A minibinder against a Brevibacillus NUDIX domain protein

The surface covered by the binder lay across several strands of its target, a NUDIX domain-containing protein from Brevibacillus. It took in the start of a neighboring helix and a loop near the end of the chain. The binder, 86 residues long, met this surface mainly with its first helix and its third strand.

Target sequence: MATKMVSTVIVQEDQFLLIREESKECGGLWNIPSGVVQAGEKIMDAAVREASEKTALQVDLIGLAGIYQFVDATGEQVVCNVFTATVSGGSIQIDGTKIIEARWFRLTEIEQLDDDTLCHAHLVRRVFEDIKNNGKNG

Starting binder sequence: MYDIEIDPDSLKSFTIRLPDDDEVMEKMEEIMKEIEKIFKGKVAKLKLTIKDDKMEIRIELDKPLTKEERKDAAKRLKKALKKILK

The two are predicted to dock like this:
């Protein structure tokens, strides 16, 4: 069975929130707030929970950027549901140990990041390309 | 049994409304592939939106349909989605 994951692309004023985490896989690299769907948890609830746990933000999901399947470095099949969301409450609070930094990026700034600064760069690039192609009017 | 709404918004666009249910989410890739199949690759944009506890799929085509083609497409979409979600 594939591992179910969620990522939450938080949008504010045409900017997107990325975080840097301490982890074995992606230590110090930029990523979309992401996590594993817990047993018995609805996928959309997991997206809101993970955003809150990693950033302290409360979010409203506004769309689905895509559903991505891949095999991770350990050979585990992963299904990642990537949502877009807006902030409905809270303020960014970073614990300073597991989550090192959070920063708002414009899409053009994300496009200019080196791939070796991104956790799962191929996935992150595809997600933002899909968001760009599904773009809003204006 | 899911409440499936399909609105033809214009001569070249449709909105499908589905509940924001995990079973719908798990079948979303199949749903999107079927939409592409029904329109034979003429989908210019396919956008998913979440609003008021509903999943909305907005379909925009590269060229407009006739009124009759639009009715037929909506009927075919509804039939296909009922099959996928049962």
């Amino acid at each position: 069975m594939a591992t179910k994951m969620v990522s939450t692309v938080i949008v504010q004023e045409d900017q997107f929130l990325l975080i840097r985490e301490e982890s074995k896989e992606c230590g110090g690299l930029w990523n979309i707030p992401s996590g594993v769907v817990q047993a018995g948890e609805k996928i959309m609830d997991a997206a809101v929970r993970e955003a809150s746990e990693k950033t302290a933000l409360q979010v409203d999901l506004i769309g689905l950027a895509g559903i991505y399947q891949f095999v991770d470095a350990t050979g585990e099949q992963v299904v990642c549901n990537v949502f877009t969301a807006t902030v409905s409450g809270g303020s960014i609070q970073i614990d300073g140990t597991k989550i090192i930094e959070a920063r708002w990026f414009r899409l053009t700034e994300i496009e200019q990041l080196d791939d070796d600064t991104l956790c799962h760069a191929h996935l992150v690039r595809r997600v933002f390309e899909d968001i760009k192609n599904n773009g809003k009017n204006g | 049994m899911y409440d499936i709404e399909i609105d033809p918004d214009s001569l070249k666009s449709f909105t499908i409304r589905l509940p924001d249910d995990d079973e719908v989410m798990e079948k979303m890739e199949e749903i999107m592939k079927e939409i592409e199949k029904i329109f034979k690759g003429k989908v210019a944009k396919l956008k998913l939106t979440i609003k008021d506890d509903k999943m909305e799929i907005r379909i925009e085509l590269d060229k407009p349909l006739t009124k009759e083609e639009r009715k037929d497409a909506a009927k075919r979409l509804k039939k296909a989605l009922k099959k996928i979600l049962k």

All structures and effects on binding described here were computed, and none was measured. Each variant was made from, and compared with, the best design up to that point, called the template.

The first variant carried D20L, in a binder loop where the aspartate rested against target M44. It was a far better predicted binder and became the template. The leucine kept the contact with M44, probably giving the methionine a more suitable, nonpolar partner than a carboxylate, which is costly to shield from water. The pose also shifted, so the gain may not have been purely local. Binder D22 traded its contacts with target I43 for a salt bridge to K42, binder M32 reached target I67, and binder I50 left M44.

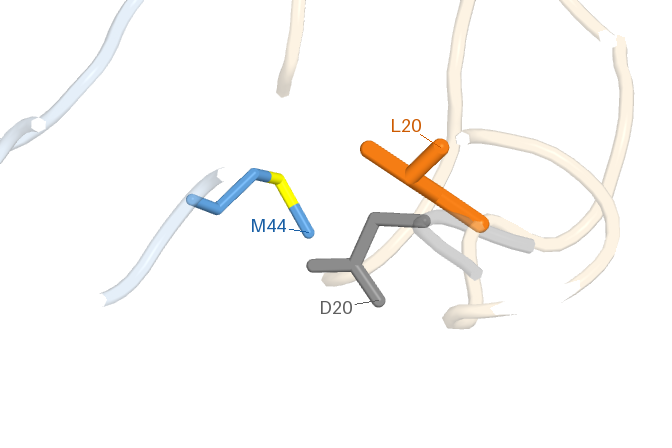
D20L beside target M44, with the old side chain in gray, the new one in orange and target residues in blue. Here and below, any dashes link polar atoms that lie close in one sampled model; the text counts only contacts that most of the models share.

L46P altered a binder loop residue whose backbone was hydrogen-bonded to target N134. The edit was computed to be unfavorable. Proline only grazed N134, and binder M32 lost touch with target I67. Proline has no amide hydrogen and restricts the backbone, and either property could have cost the hydrogen bond.

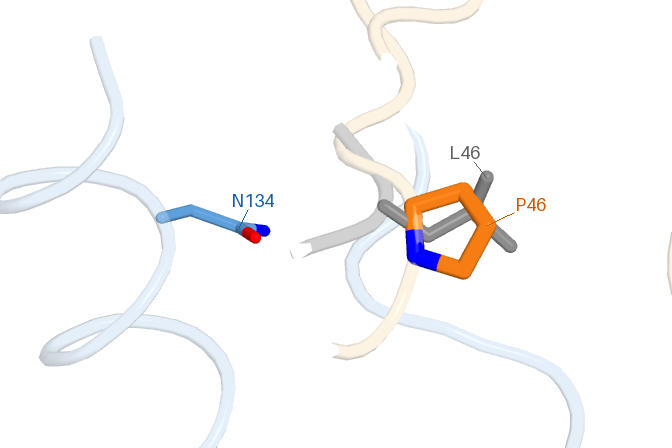
The L46P site with target N134.

In the binder's first helix, M28Y replaced a methionine that lay against target I67. This was predicted to destabilize the complex severely, and the variant could not be placed reliably on the target. A rigid, hydroxyl-bearing ring may not have fitted where a flexible chain had.

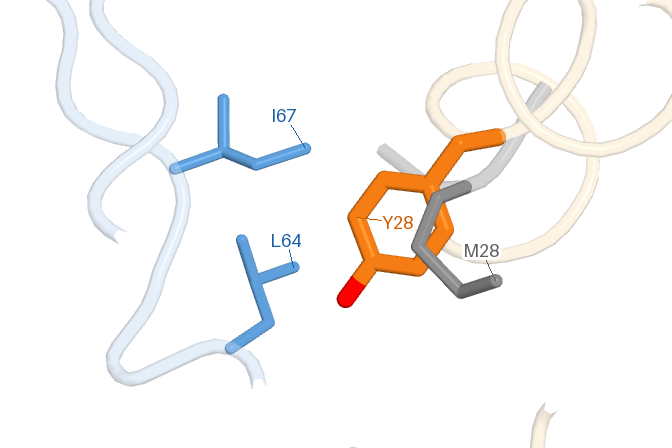
M28Y shown with target L64 and I67.

L48V fell in the binder's third strand, where the leucine touched target L64 and shared a backbone hydrogen bond with it. The variant was a poorer predicted binder. Valine preserved both interactions, but binder M28 came away from target I67. The shorter, branched side chain may have supported the surrounding packing less well.

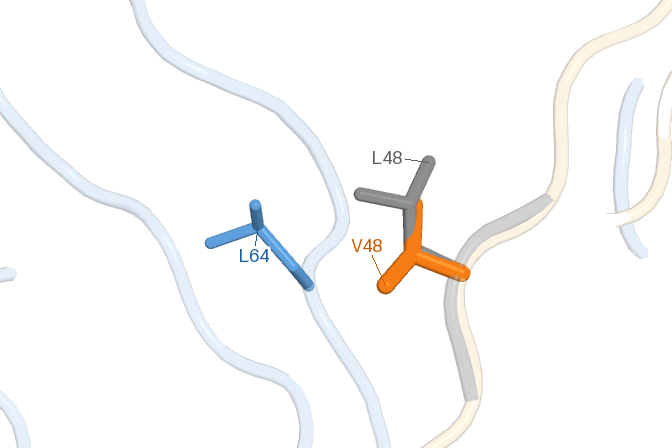
L48V next to target L64.

K33E/L48V combined the same strand edit with a charge reversal at a helix lysine that only brushed target Q69. The pair was computed to be highly unfavorable. V48 still engaged target L64, but E33 found no lasting partner, and binder M28 and M32 both lost target I67. Since L48V alone had cost less, K33E probably added to the penalty, at least in this combination.

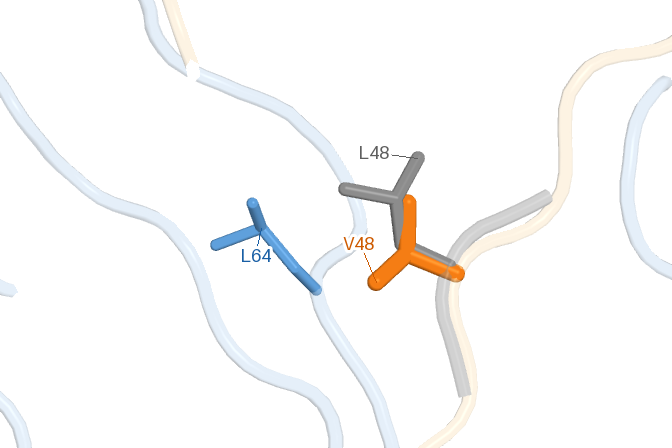
The L48V edit of K33E/L48V, with target L64.

E26D/K45I changed a helix glutamate that formed a salt bridge with target K4 and a loop lysine that leaned on target N133. The result was a much poorer predicted binder, with no dependable placement. Aspartate may have been too short to reach K4, or isoleucine ill suited to the polar surroundings of N133, but the two effects could not be separated.

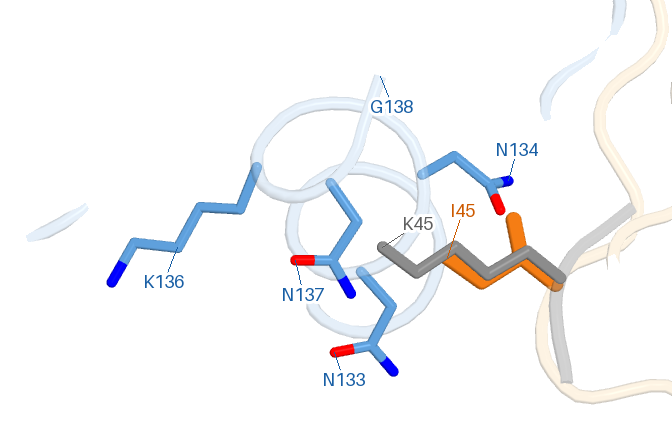
K45I with target N133, N134, K136, N137 and G138, the variant being laid onto the earlier design's pose.

In L20F/L46Y/T49I, the binder residues replaced were the leucine against target M44, the leucine whose backbone bonded to target N134, and a strand threonine at the fringe of target I62 and G63. Together the edits were predicted to destabilize the complex greatly. The binding geometry became uncertain. Crowding by the new aromatic rings was plausible, though no one edit could be blamed.

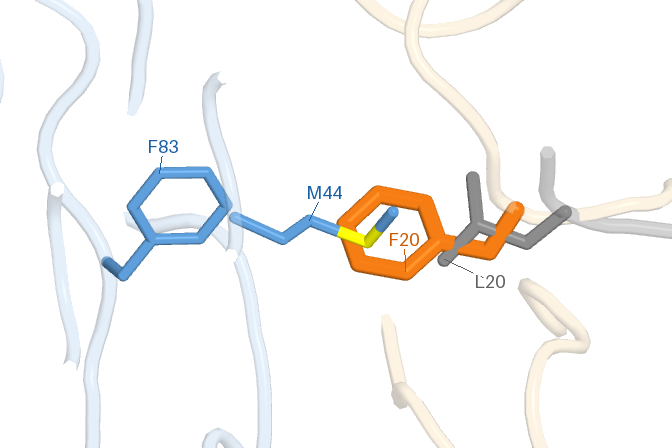
L20F shown with target M44 and F83.

M25R/E29K/M32F remodeled one face of the first helix. Binder M25 had sat among target M44, L64 and F83, E29 had touched I67 and hydrogen-bonded to Q69, and M32 had also met I67. The combination was computed to be strongly unfavorable and gave no trustworthy pose. Burying an arginine among nonpolar side chains was a likely cost, although the other edits may have contributed.

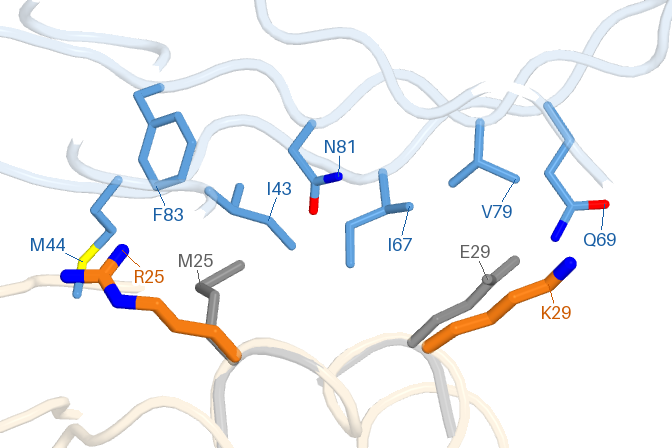
M25R and E29K, laid onto the earlier design's pose, with target I43, M44, I67, Q69, V79, N81 and F83.

M25L/L46M/K47P changed the same methionine, seated on target M44, L64 and F83, along with the loop leucine bonded through its backbone to target N134 and the adjacent lysine that lay against N134. This variant was a better predicted binder, and all three edits passed into the template. L25 contacted target I43, L64 and F83, M46 retained the backbone bond, and P47 only skimmed N134. Binder D22 returned to target I43 at the expense of its salt bridge, and binder M55 met target L64, while binder M32 left I67. Leucine may have fitted the nonpolar patch more snugly, or proline may have steadied the loop, but neither was tested alone.

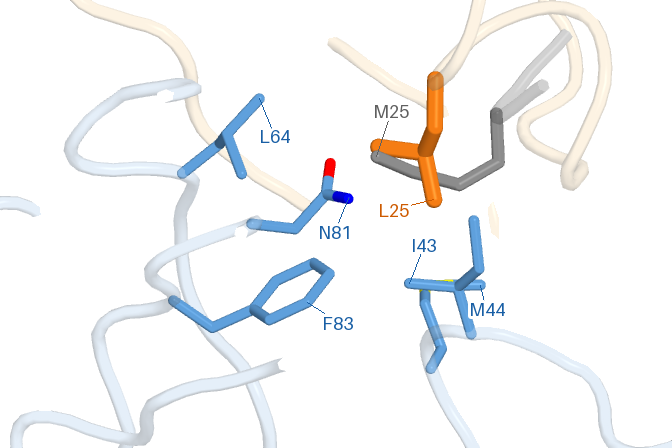
M25L among target I43, M44, L64, N81 and F83.

E29I/L48K replaced the helix glutamate that touched target I67 and hydrogen-bonded to Q69, and the strand leucine paired with target L64. The edits were predicted to stabilize the complex, and both were carried forward. I29 lay against I67 and Q69, exchanging a hydrogen bond for nonpolar contact. K48 kept both interactions with L64 and added a hydrogen bond to the backbone of target G135, while binder M28 gained contact with L64. Lysine probably suited this spot because its hydrocarbon stem could cover the leucine while its amine reached the loop. How the gain divided between the edits was unknown.

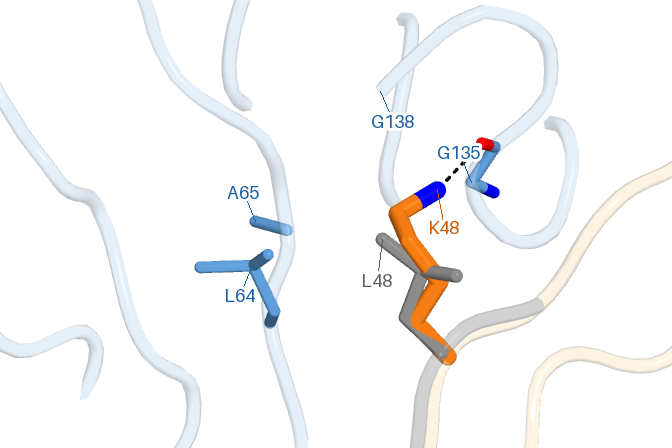
L48K with target L64, A65, G135 and G138.

L25I exchanged the binder leucine nestled against target I43, L64 and F83 for its isomer. The computed effect was unfavorable. Isoleucine touched I43, M44 and F83 but no longer L64, and a new contact between binder E26 and target I43 did not compensate. With size unchanged, shape was the likely cause, and branching near the backbone is also less comfortable in a helix.

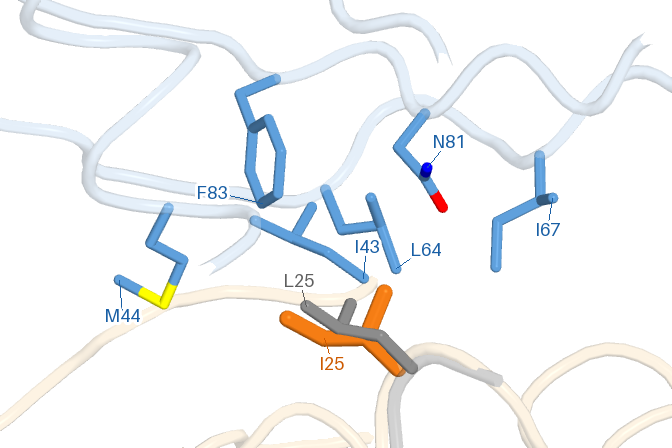
L25I surrounded by target I43, M44, L64, I67, N81 and F83.

K48E reversed the charge of the strand residue that engaged target L64 and the backbone of G135. A poorer predicted binder resulted. Glutamate maintained the interactions with L64 but lost the bond to G135. A carboxylate cannot donate a hydrogen bond to a backbone carbonyl, so the result suggested that the lysine's amine had been useful.

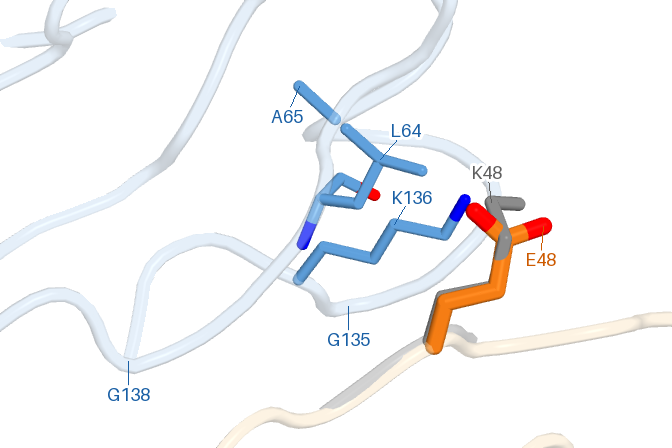
K48E with target L64, A65, G135, K136 and G138.

D22W was made early in the first helix, where the aspartate touched target K42 and I43 and hydrogen-bonded to the I43 backbone. It was predicted to destabilize the complex substantially. Tryptophan reached target K4, V37 and I43 and bonded to the backbone of E41 instead. Meanwhile binder L25 lost target L64 and F83, and binder M28 lost L64. The bulky ring apparently made its peripheral contacts by prying the helix away from the central patch.

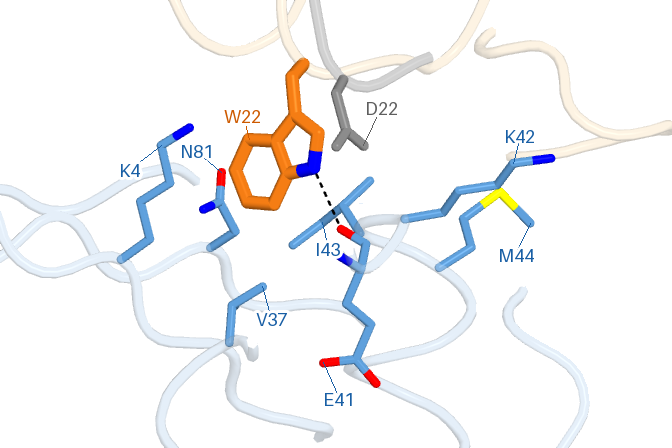
D22W with target K4, V37, E41, K42, I43, M44 and N81.

M32F/E36R changed a helix methionine that by then rested on target N137 and a glutamate that just brushed target K136. The pair was computed to be roughly neutral and was not kept. F32 met target L64, and R36 touched N137 and hydrogen-bonded to the backbones of G135 and K136. Binder M46 and K48 also gained bonds to the same target loop, but binder M28 lost L64 and P47 lost N134. The gains and losses may have cancelled.

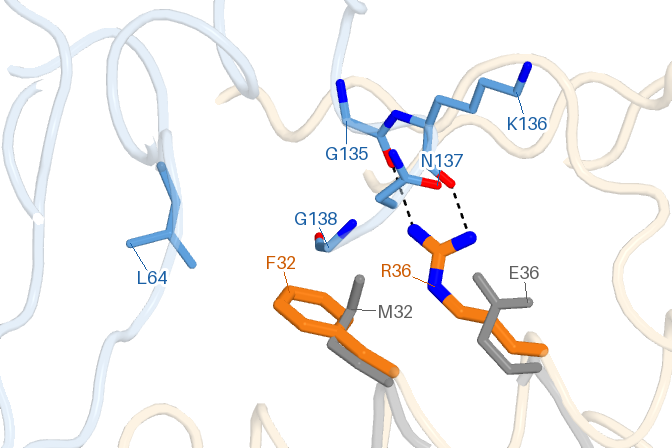
M32F and E36R with target L64, G135, K136, N137 and G138.

L25W/I29L replaced the binder leucine on target I43, L64 and F83 and the isoleucine on target I67 and Q69. The variant was a poorer predicted binder. L29 kept the same partners, W25 contacted target M44, L64 and F83, and binder I50 regained M44. Binder D22, however, lost its hold on target K42 and I43, including the hydrogen bond. The larger ring may have displaced that end of the helix, though I29L could have played a part.

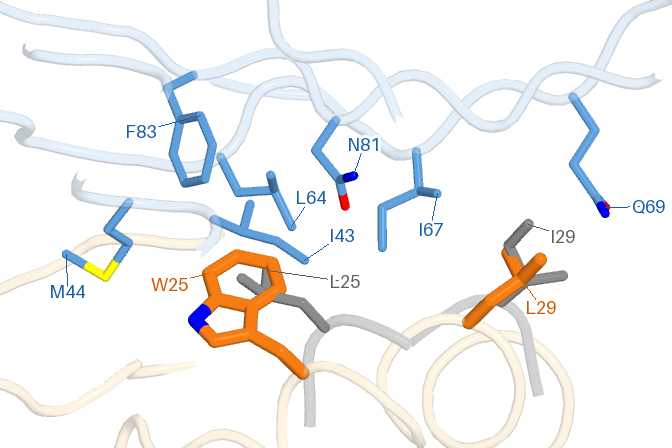
L25W and I29L with target I43, M44, L64, I67, Q69, N81 and F83.

D22Q/I29T altered the binder aspartate beside target K42 and I43 and the isoleucine covering target I67 and Q69. These edits were computed to be very unfavorable. Q22 still touched I43 and bonded to its backbone but lost K42, and T29 made only a faint contact with I67. Binder L25 moved toward target M44, and both it and binder M28 left L64. Losing the charge near K42 and the nonpolar bulk over I67 may each have loosened the helix.

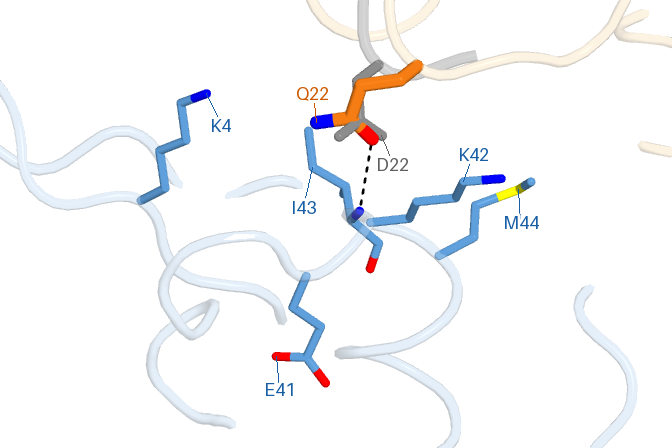
D22Q with target K4, E41, K42, I43 and M44.

The best design overall was therefore D20L/M25L/E29I/L46M/K47P/L48K, a far better predicted binder than the starting design, with a confidently modelled interface.

Final binder sequence: MYDIEIDPDSLKSFTIRLPLDDEVLEKMIEIMKEIEKIFKGKVAKMPKTIKDDKMEIRIELDKPLTKEERKDAAKRLKKALKKILK

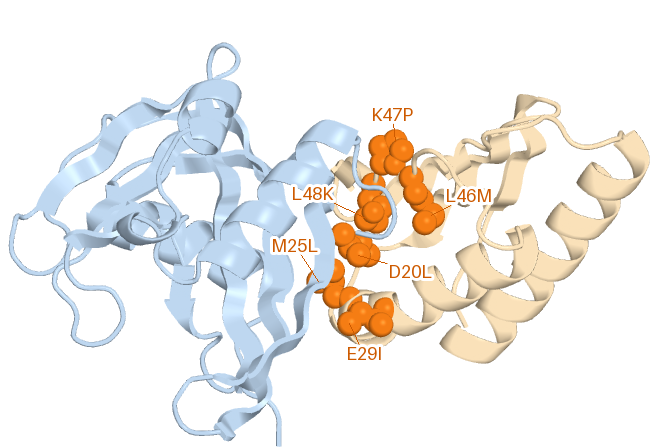
The final complex, with the target in pale blue, the binder in pale orange and the side chains that differ from the start as orange spheres.

For this target, the predictions favored medium-sized nonpolar side chains over the patch formed by I43, M44, L64, I67 and F83. On the binder, that meant leucine at 20, the clearest single gain, with leucine at 25, methionine at 28 and isoleucine at 29, supported by I50 and M55. The binder's third strand paired with the backbones of target I62 and L64, and position 48 did best with lysine, long enough to cover L64 and donate a hydrogen bond to G135. At the rim, the favored design retained binder D22 beside target K42 and I43, E26 opposite target K4, and a backbone at 46 able to bond to target N134.

The predictions argued against tryptophan at binder position 22, isoleucine at 25, tyrosine at 28, proline at 46, and valine or glutamate at 48. Less certainly, because they were tried only alongside other edits, they disfavored phenylalanine at 20, glutamine at 22, arginine or tryptophan at 25, aspartate at 26, and lysine or threonine at 29. Extra contacts around the rim brought no predicted benefit when the first helix lost part of its grip on target L64.